Mutational analysis of a minibinder against a RelE/ParE family toxin

The target was a RelE/ParE family toxin, or possibly one domain of it, from a gammaproteobacterial type II toxin-antitoxin system.

Target sequence: MKVVATKSFIKSKKKLHKNQIIDLNKAVKKIIANPLIGERKKYDLDFLRVYKFKMAKQLTLLAYSYSENSLILTLIDFGAHENFYQRLQRKNMN

Starting 90-residue minibinder: DEEAEEMRKIVKEIIKEMREELKKEEDEEGRELIKEMIEYIRELMEKYGGKIDPFVFYQKIEKRFENHDDKEVVKKMLQIIVKKLFVPLN

Structure prediction before any mutation:
């Protein structure tokens, strides 16, 4: 399985403090261990999944995609619960 | 627009690598698939230029070819695409 991250994910991770990075890395490890763990969401893209976790006690959403046919796991971005969906929708409208 | 210009440059590199794989592909069905995917990539760039989000670009290609019979060639081409667009973690 190939695991990649978007530039947006990398940029978002660079803004984090060390304790937040620890929690993010744990969430990524869980997704890699079970790529189907996230809930499928209907945005303009059929295969978007979202994994909910706590990052420094804050509820956080990690958006990713996984294709069993291609065996590619793509980490897309993460953010606070409510605003996160709105940001993803605006990105996908291009 | 620097982001759009960077995207166009990346897509040119993707097409170049796909053309190298086209030369190596011995199966006619596999060669036709690679040609078809290159054509679709050009259509996306004509429609959106470099202003398409890289993840959206990848998703459109994966969706377009998701039911193709030659799963191994599709997988190989998609891996070329993500390697150029995204940051590998493994």

The site centred on the target's strands at K2 to A5 and S65 to I76, flanked by the loop bearing D46 and F47. The binder approached with its third and fourth helices and its tail. All structures were computed, and each effect on binding was judged from a model's assessment of the interface, not measured. Each mutant was made from, and compared with, the best design so far, termed the working design.

1. F86M and P88A altered the binder's tail, where F86 lay against target V4, T6 and T74, and P88 grazed V3 and V4. The mutant ranked lower. Methionine reached target A5 but not T74, and binder N90 lost its hydrogen bonds; neither mutation could be blamed alone.

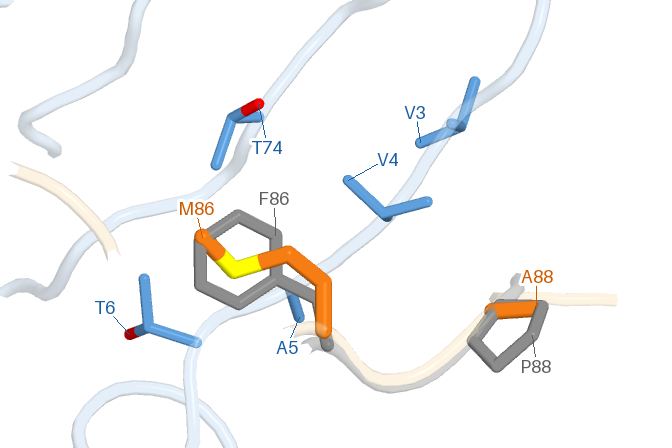
F86M and P88A near target V3 to T6 and T74, with old side chains gray, new ones orange and target residues blue. These views use one predicted model apiece and draw its polar contacts as dashes; the discussion ignores those that don't recur across predictions.

2. E62A removed helix 3 hydrogen bonds to target S67 and S70, while L85M replaced a helix 4 residue without steady contact. The predicted effect was negative. Neither new side chain engaged the target, and the cause remained uncertain.

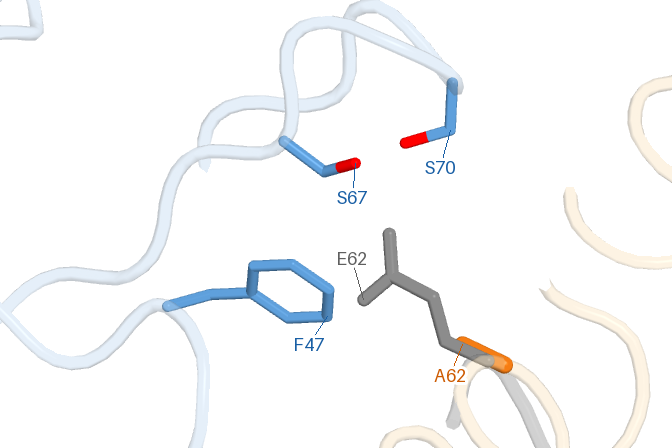
E62A with target F47, S67 and S70.

3. K63F replaced a helix 3 lysine paired with target D46, and F86L the ring lying on V4, T6 and T74. This combination ranked lower. F63 met target L45 and F47, and L86 kept only V4, so the new packing perhaps failed to offset the losses.

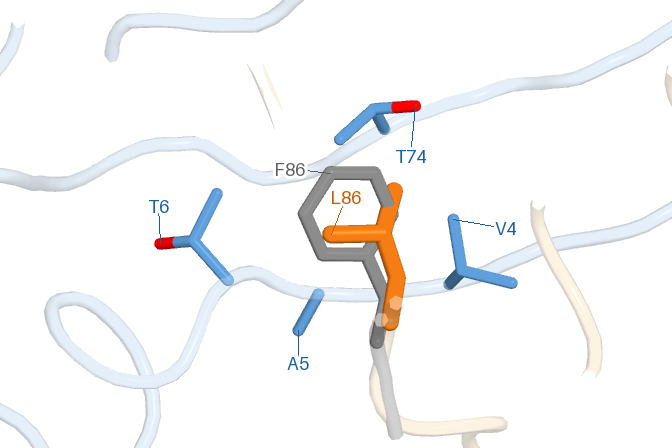
F86L with target V4, A5, T6 and T74.

4. D53P and V56I changed residues around the start of helix 3 that only brushed the target's C-terminal region. The predicted effect was positive, and the mutant became the working design. P53 packed against target M93 and N94, and both I56 and binder F55 reached M93. This small nonpolar cluster may have helped, as may proline's rigidity.

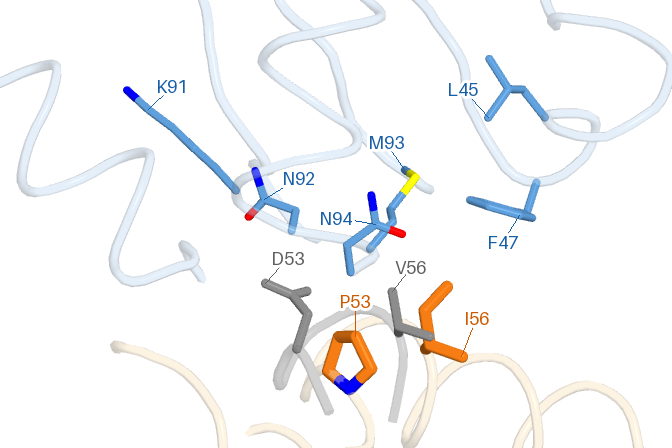
D53P and V56I with target L45, F47 and K91 to N94.

5. P53M replaced the proline on target M93 and N94, and V82L enlarged a helix 4 residue on V4 and I72. The mutant ranked far lower. M53 shifted to target K91 and N92, and the M93 cluster dissolved. L82 added target K2, although its bulk may have disturbed a close fit.

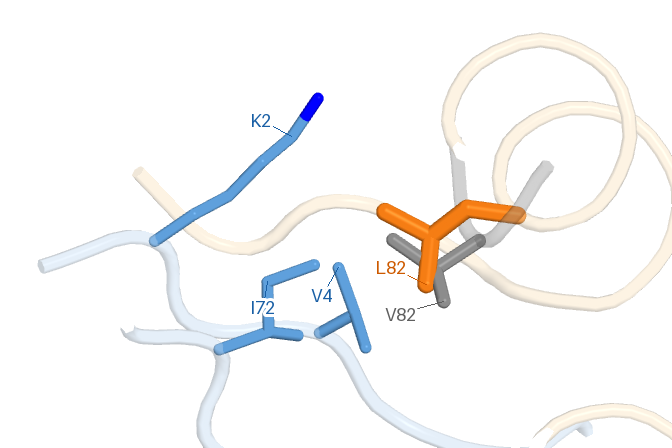
V82L with target K2, V4 and I72.

6. F55S, Q79R and V82A were combined. F55 had covered target F47, L48, S65, T74, I76 and M93; Q79 had touched K2, S70 and I72; and V82 had met V4 and I72. The predicted effect was strongly negative. R79 retained a hydrogen bond to the target's S70 backbone, but S55 and A82 hardly reached the surface, probably leaving hydrophobic patches uncovered.

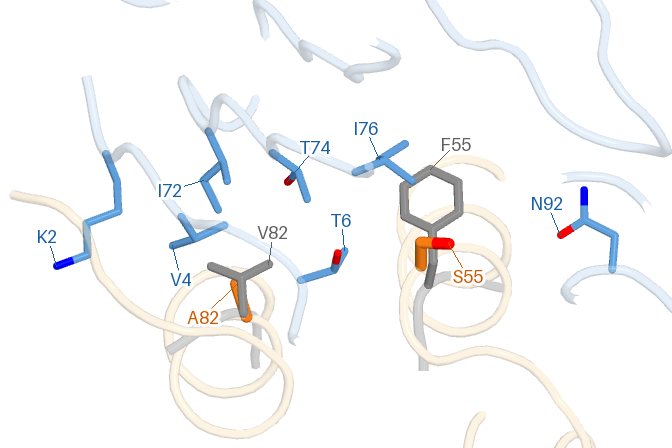
F55S and V82A with target residues including V4, I72, T74 and I76.

7. Y58V in helix 3 and K75M in helix 4 replaced residues resting on target I72 and S70, respectively. The pair ranked lower. M75 added target L71, but V58 made no steady contact, suggesting that valine was too short.

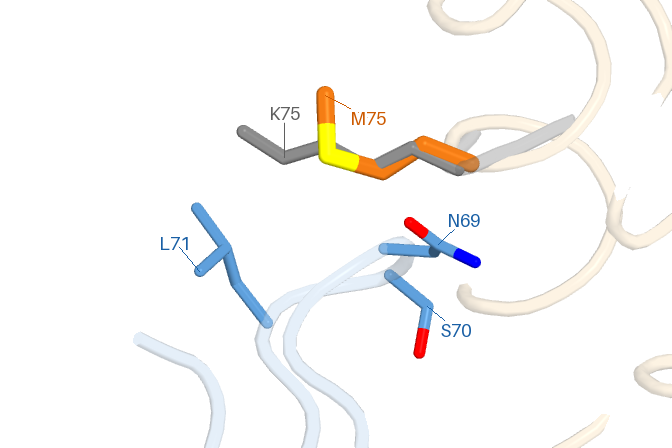
K75M with target N69, S70 and L71.

8. P53Y replaced the proline against target M93 and N94, and Y58F removed the hydroxyl from the ring on I72. The predicted effect was negative. Y53 traded M93 for other C-terminal contacts, including a hydrogen bond to target R90, and F58 stayed on I72. The contacts offered no clear explanation.

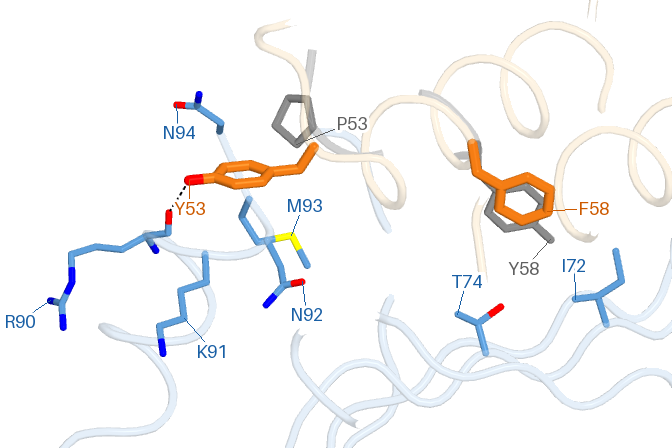
P53Y and Y58F with target I72, T74 and R90 to N94.

9. Y58F, at the target I72 contact, was paired with P88E, where proline skimmed V3 and V4. The mutant ranked lower. E88 formed a salt bridge with target K2, while binder N90 lost its hydrogen bonds. Losing the tyrosine hydroxyl or loosening the tail may have outweighed the new charge pair.

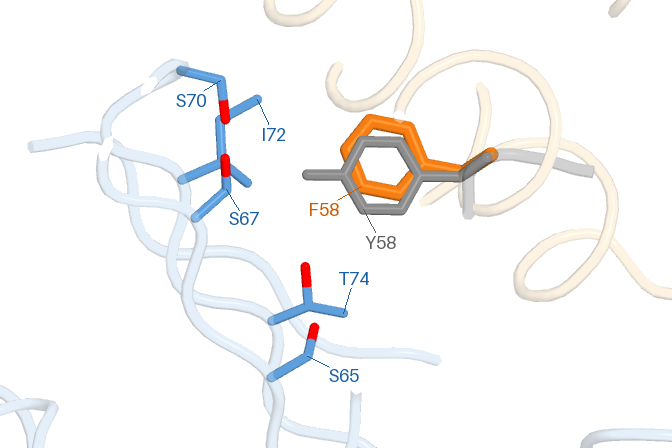
Y58F with target S65, S67, S70, I72 and T74.

10. E62P replaced the hydrogen-bond partner of target S67, and F86L the ring on V4, T6 and T74. The result ranked far lower, and the binder could not be placed reliably. Proline lacks a backbone amide hydrogen and plausibly disrupted helix 3.

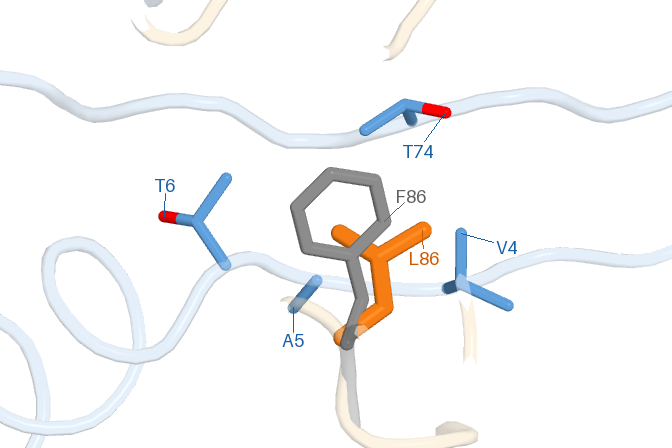
F86L with target V4, A5, T6 and T74.

11. I56L, F86Y and L89F changed residues touching, respectively, target M93, the V4/T6/T74 patch, and V3 and A5. The predicted effect was strongly negative. L56 lost contact, although Y86 added target A5 and F89 extended to F9, V28 and L75. The larger tail residues may have fitted poorly despite touching more.

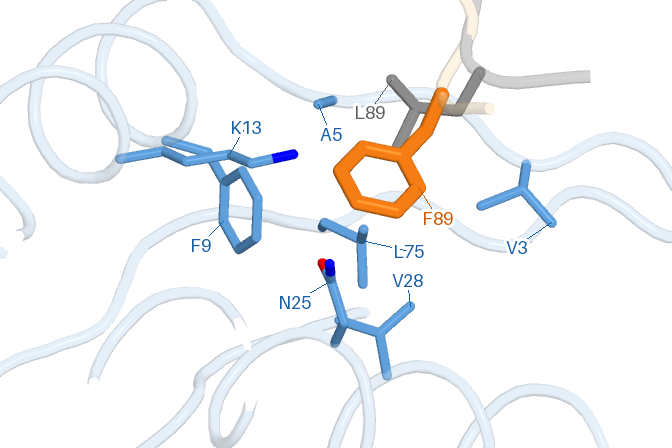
L89F with target residues including V3, A5, F9, V28 and L75.

12. K75Q changed the lysine on target S70, and F86L again replaced the ring on V4, T6 and T74. The ranking was essentially unchanged, so the working design was retained. Q75 added target L71, and L86 held V4 and T6. Leucine thus seemed tolerable at 86, at least alongside K75Q.

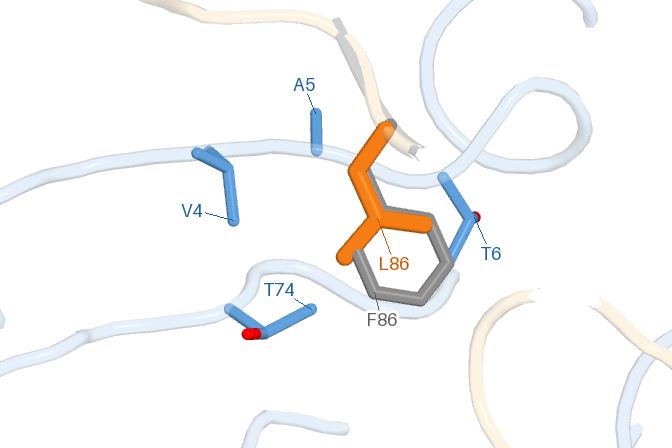
F86L with target V4, A5, T6 and T74.

13. P53E replaced the proline on target M93 and N94, and L78M a helix 4 leucine on S70. The predicted effect was neutral, and neither was kept. M78 stayed on S70, E53 only grazed target K91, and the M93 cluster disappeared, suggesting that it was not essential.

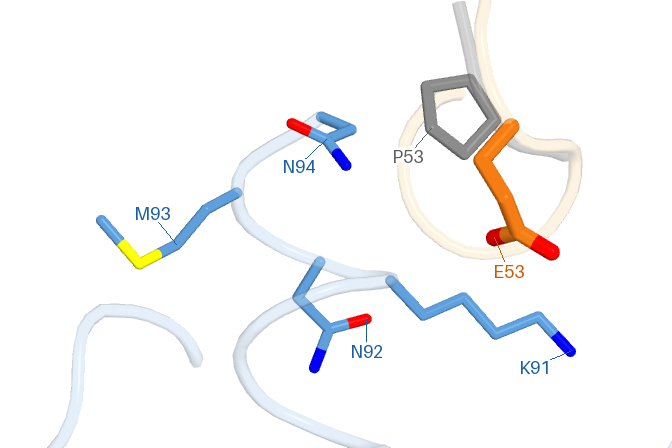
P53E with target K91 to N94.

14. Q59N, E62A and F86Y altered helix 3 contacts with target F47 and S67, and the tail contact with V4, T6 and T74. The mutant ranked far lower. N59 added target L45, A62 lost contact, and Y86 added A5. Both mutants containing F86Y had fallen sharply, hinting that its hydroxyl was poorly accommodated.

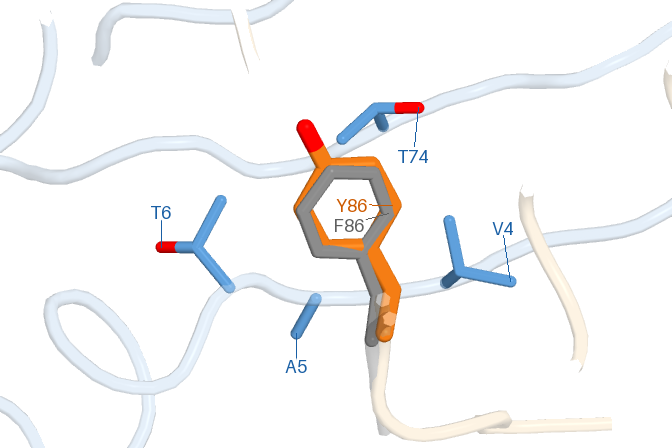
F86Y with target V4, A5, T6 and T74.

15. E62V removed the hydrogen bond to target S67, and Q79H replaced a glutamine touching K2, I72 and the S70 backbone. The mutant ranked higher and became the working design. V62 made no steady contact, H79 kept the S70 bond and I72 packing, and binder Q59 gained a hydrogen bond to target S65. The S67 bond was evidently dispensable, although the source of the gain was unclear.

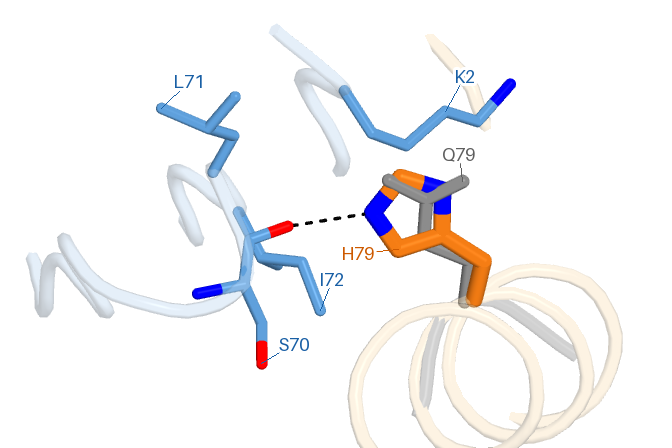
Q79H with target K2, S70, L71 and I72.

16. F55R, K63R and V87A were introduced together. F55 had covered target F47, S65, T74, I76 and M93; K63 had no steady partner; and V87 had touched I10 and bonded to the A5 backbone. The predicted effect was strongly negative. R55 paired with target D46 and bonded to N92, R63 made only glancing contact, and A87 lost I10. Polar contacts apparently could not replace hydrophobic packing.

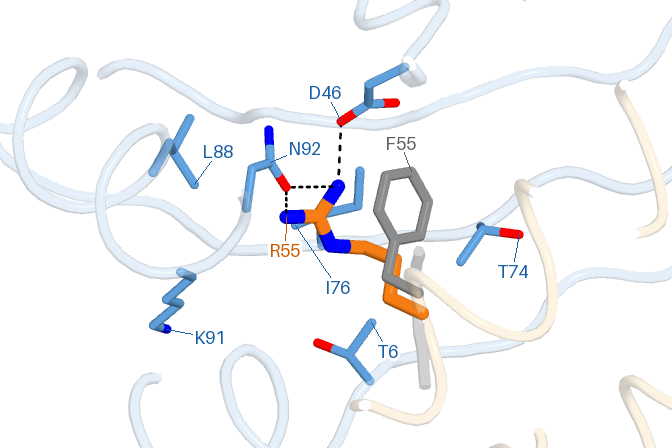
F55R with target residues including D46, I76 and N92.

17. F55M replaced the same ring, K63E reversed an unpartnered charge, and N90H changed the residue hydrogen-bonded to the backbone of target M1 and V3. The ranking held level, and the mutant was set aside. M55 preserved most of the packing, which may explain the tolerance. E63 lay near the like-charged target D46 and H90 lost contact, without evident net cost.

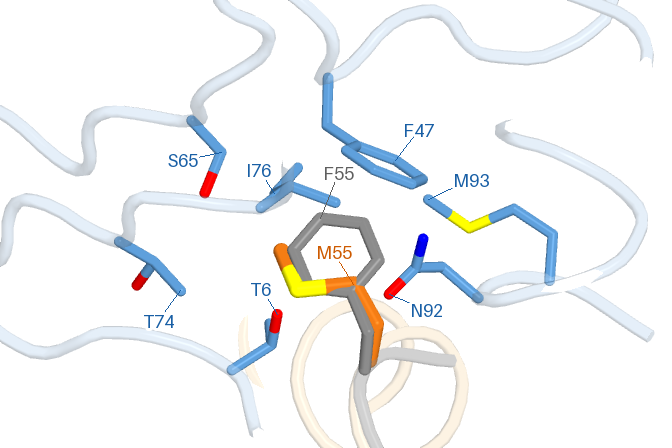
F55M with target residues including F47, T74, I76 and M93.

18. F55L again replaced the ring on the target's F47/I76 patch, while K83D in helix 4 and P88V in the tail changed residues that merely brushed target K2 and K2 to V4, respectively. The predicted effect was positive, and all three were adopted. L55 kept target F47, I76 and M93, V88 remained peripheral, and D83 formed a salt bridge with K2. Turning like charges into an opposite pair plausibly contributed, although no mutation was isolated.

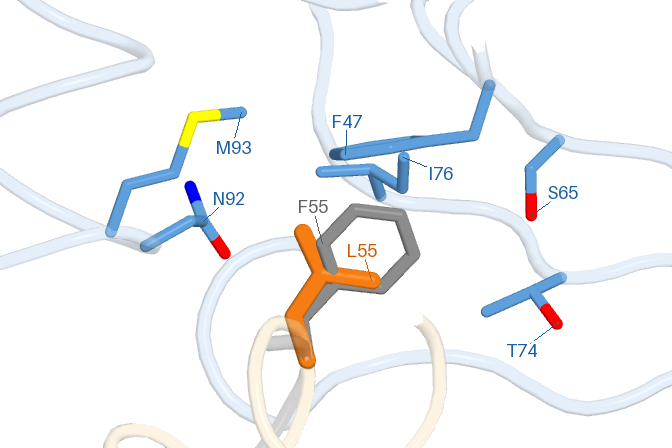
F55L with target residues including F47, I76 and M93.

Mutant 18 was the best overall, carrying D53P, F55L, V56I, E62V, Q79H, K83D and P88V. It ranked far higher than the starting design, and its interface was predicted with confidence.

Final sequence: DEEAEEMRKIVKEIIKEMREELKKEEDEEGRELIKEMIEYIRELMEKYGGKIPPLIFYQKIVKRFENHDDKEVVKKMLHIIVDKLFVVLN

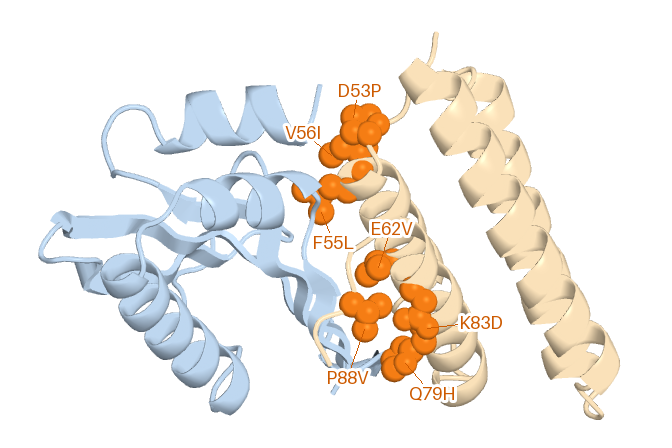
The final complex, with the target pale blue, the binder pale orange and side chains differing from the start as orange spheres.

Although mutations were always tested in combination, the predictions favored a sizeable hydrophobic residue at binder position 55 against target F47 and I76, with Y58 and V82 covering I72. They favored a tail paired with the backbone of target V3 and A5 through L89 and V87, and phenylalanine, or possibly leucine, at 86 over V4 and T6. At the edges, the best design placed P53 and I56 on target M93, H79 by the S70 backbone and an acidic residue at 83 opposite K2. The predictions disfavored combinations containing serine or arginine at 55, proline within helix 3, tyrosine at 86, or replacements for Y58 and V82.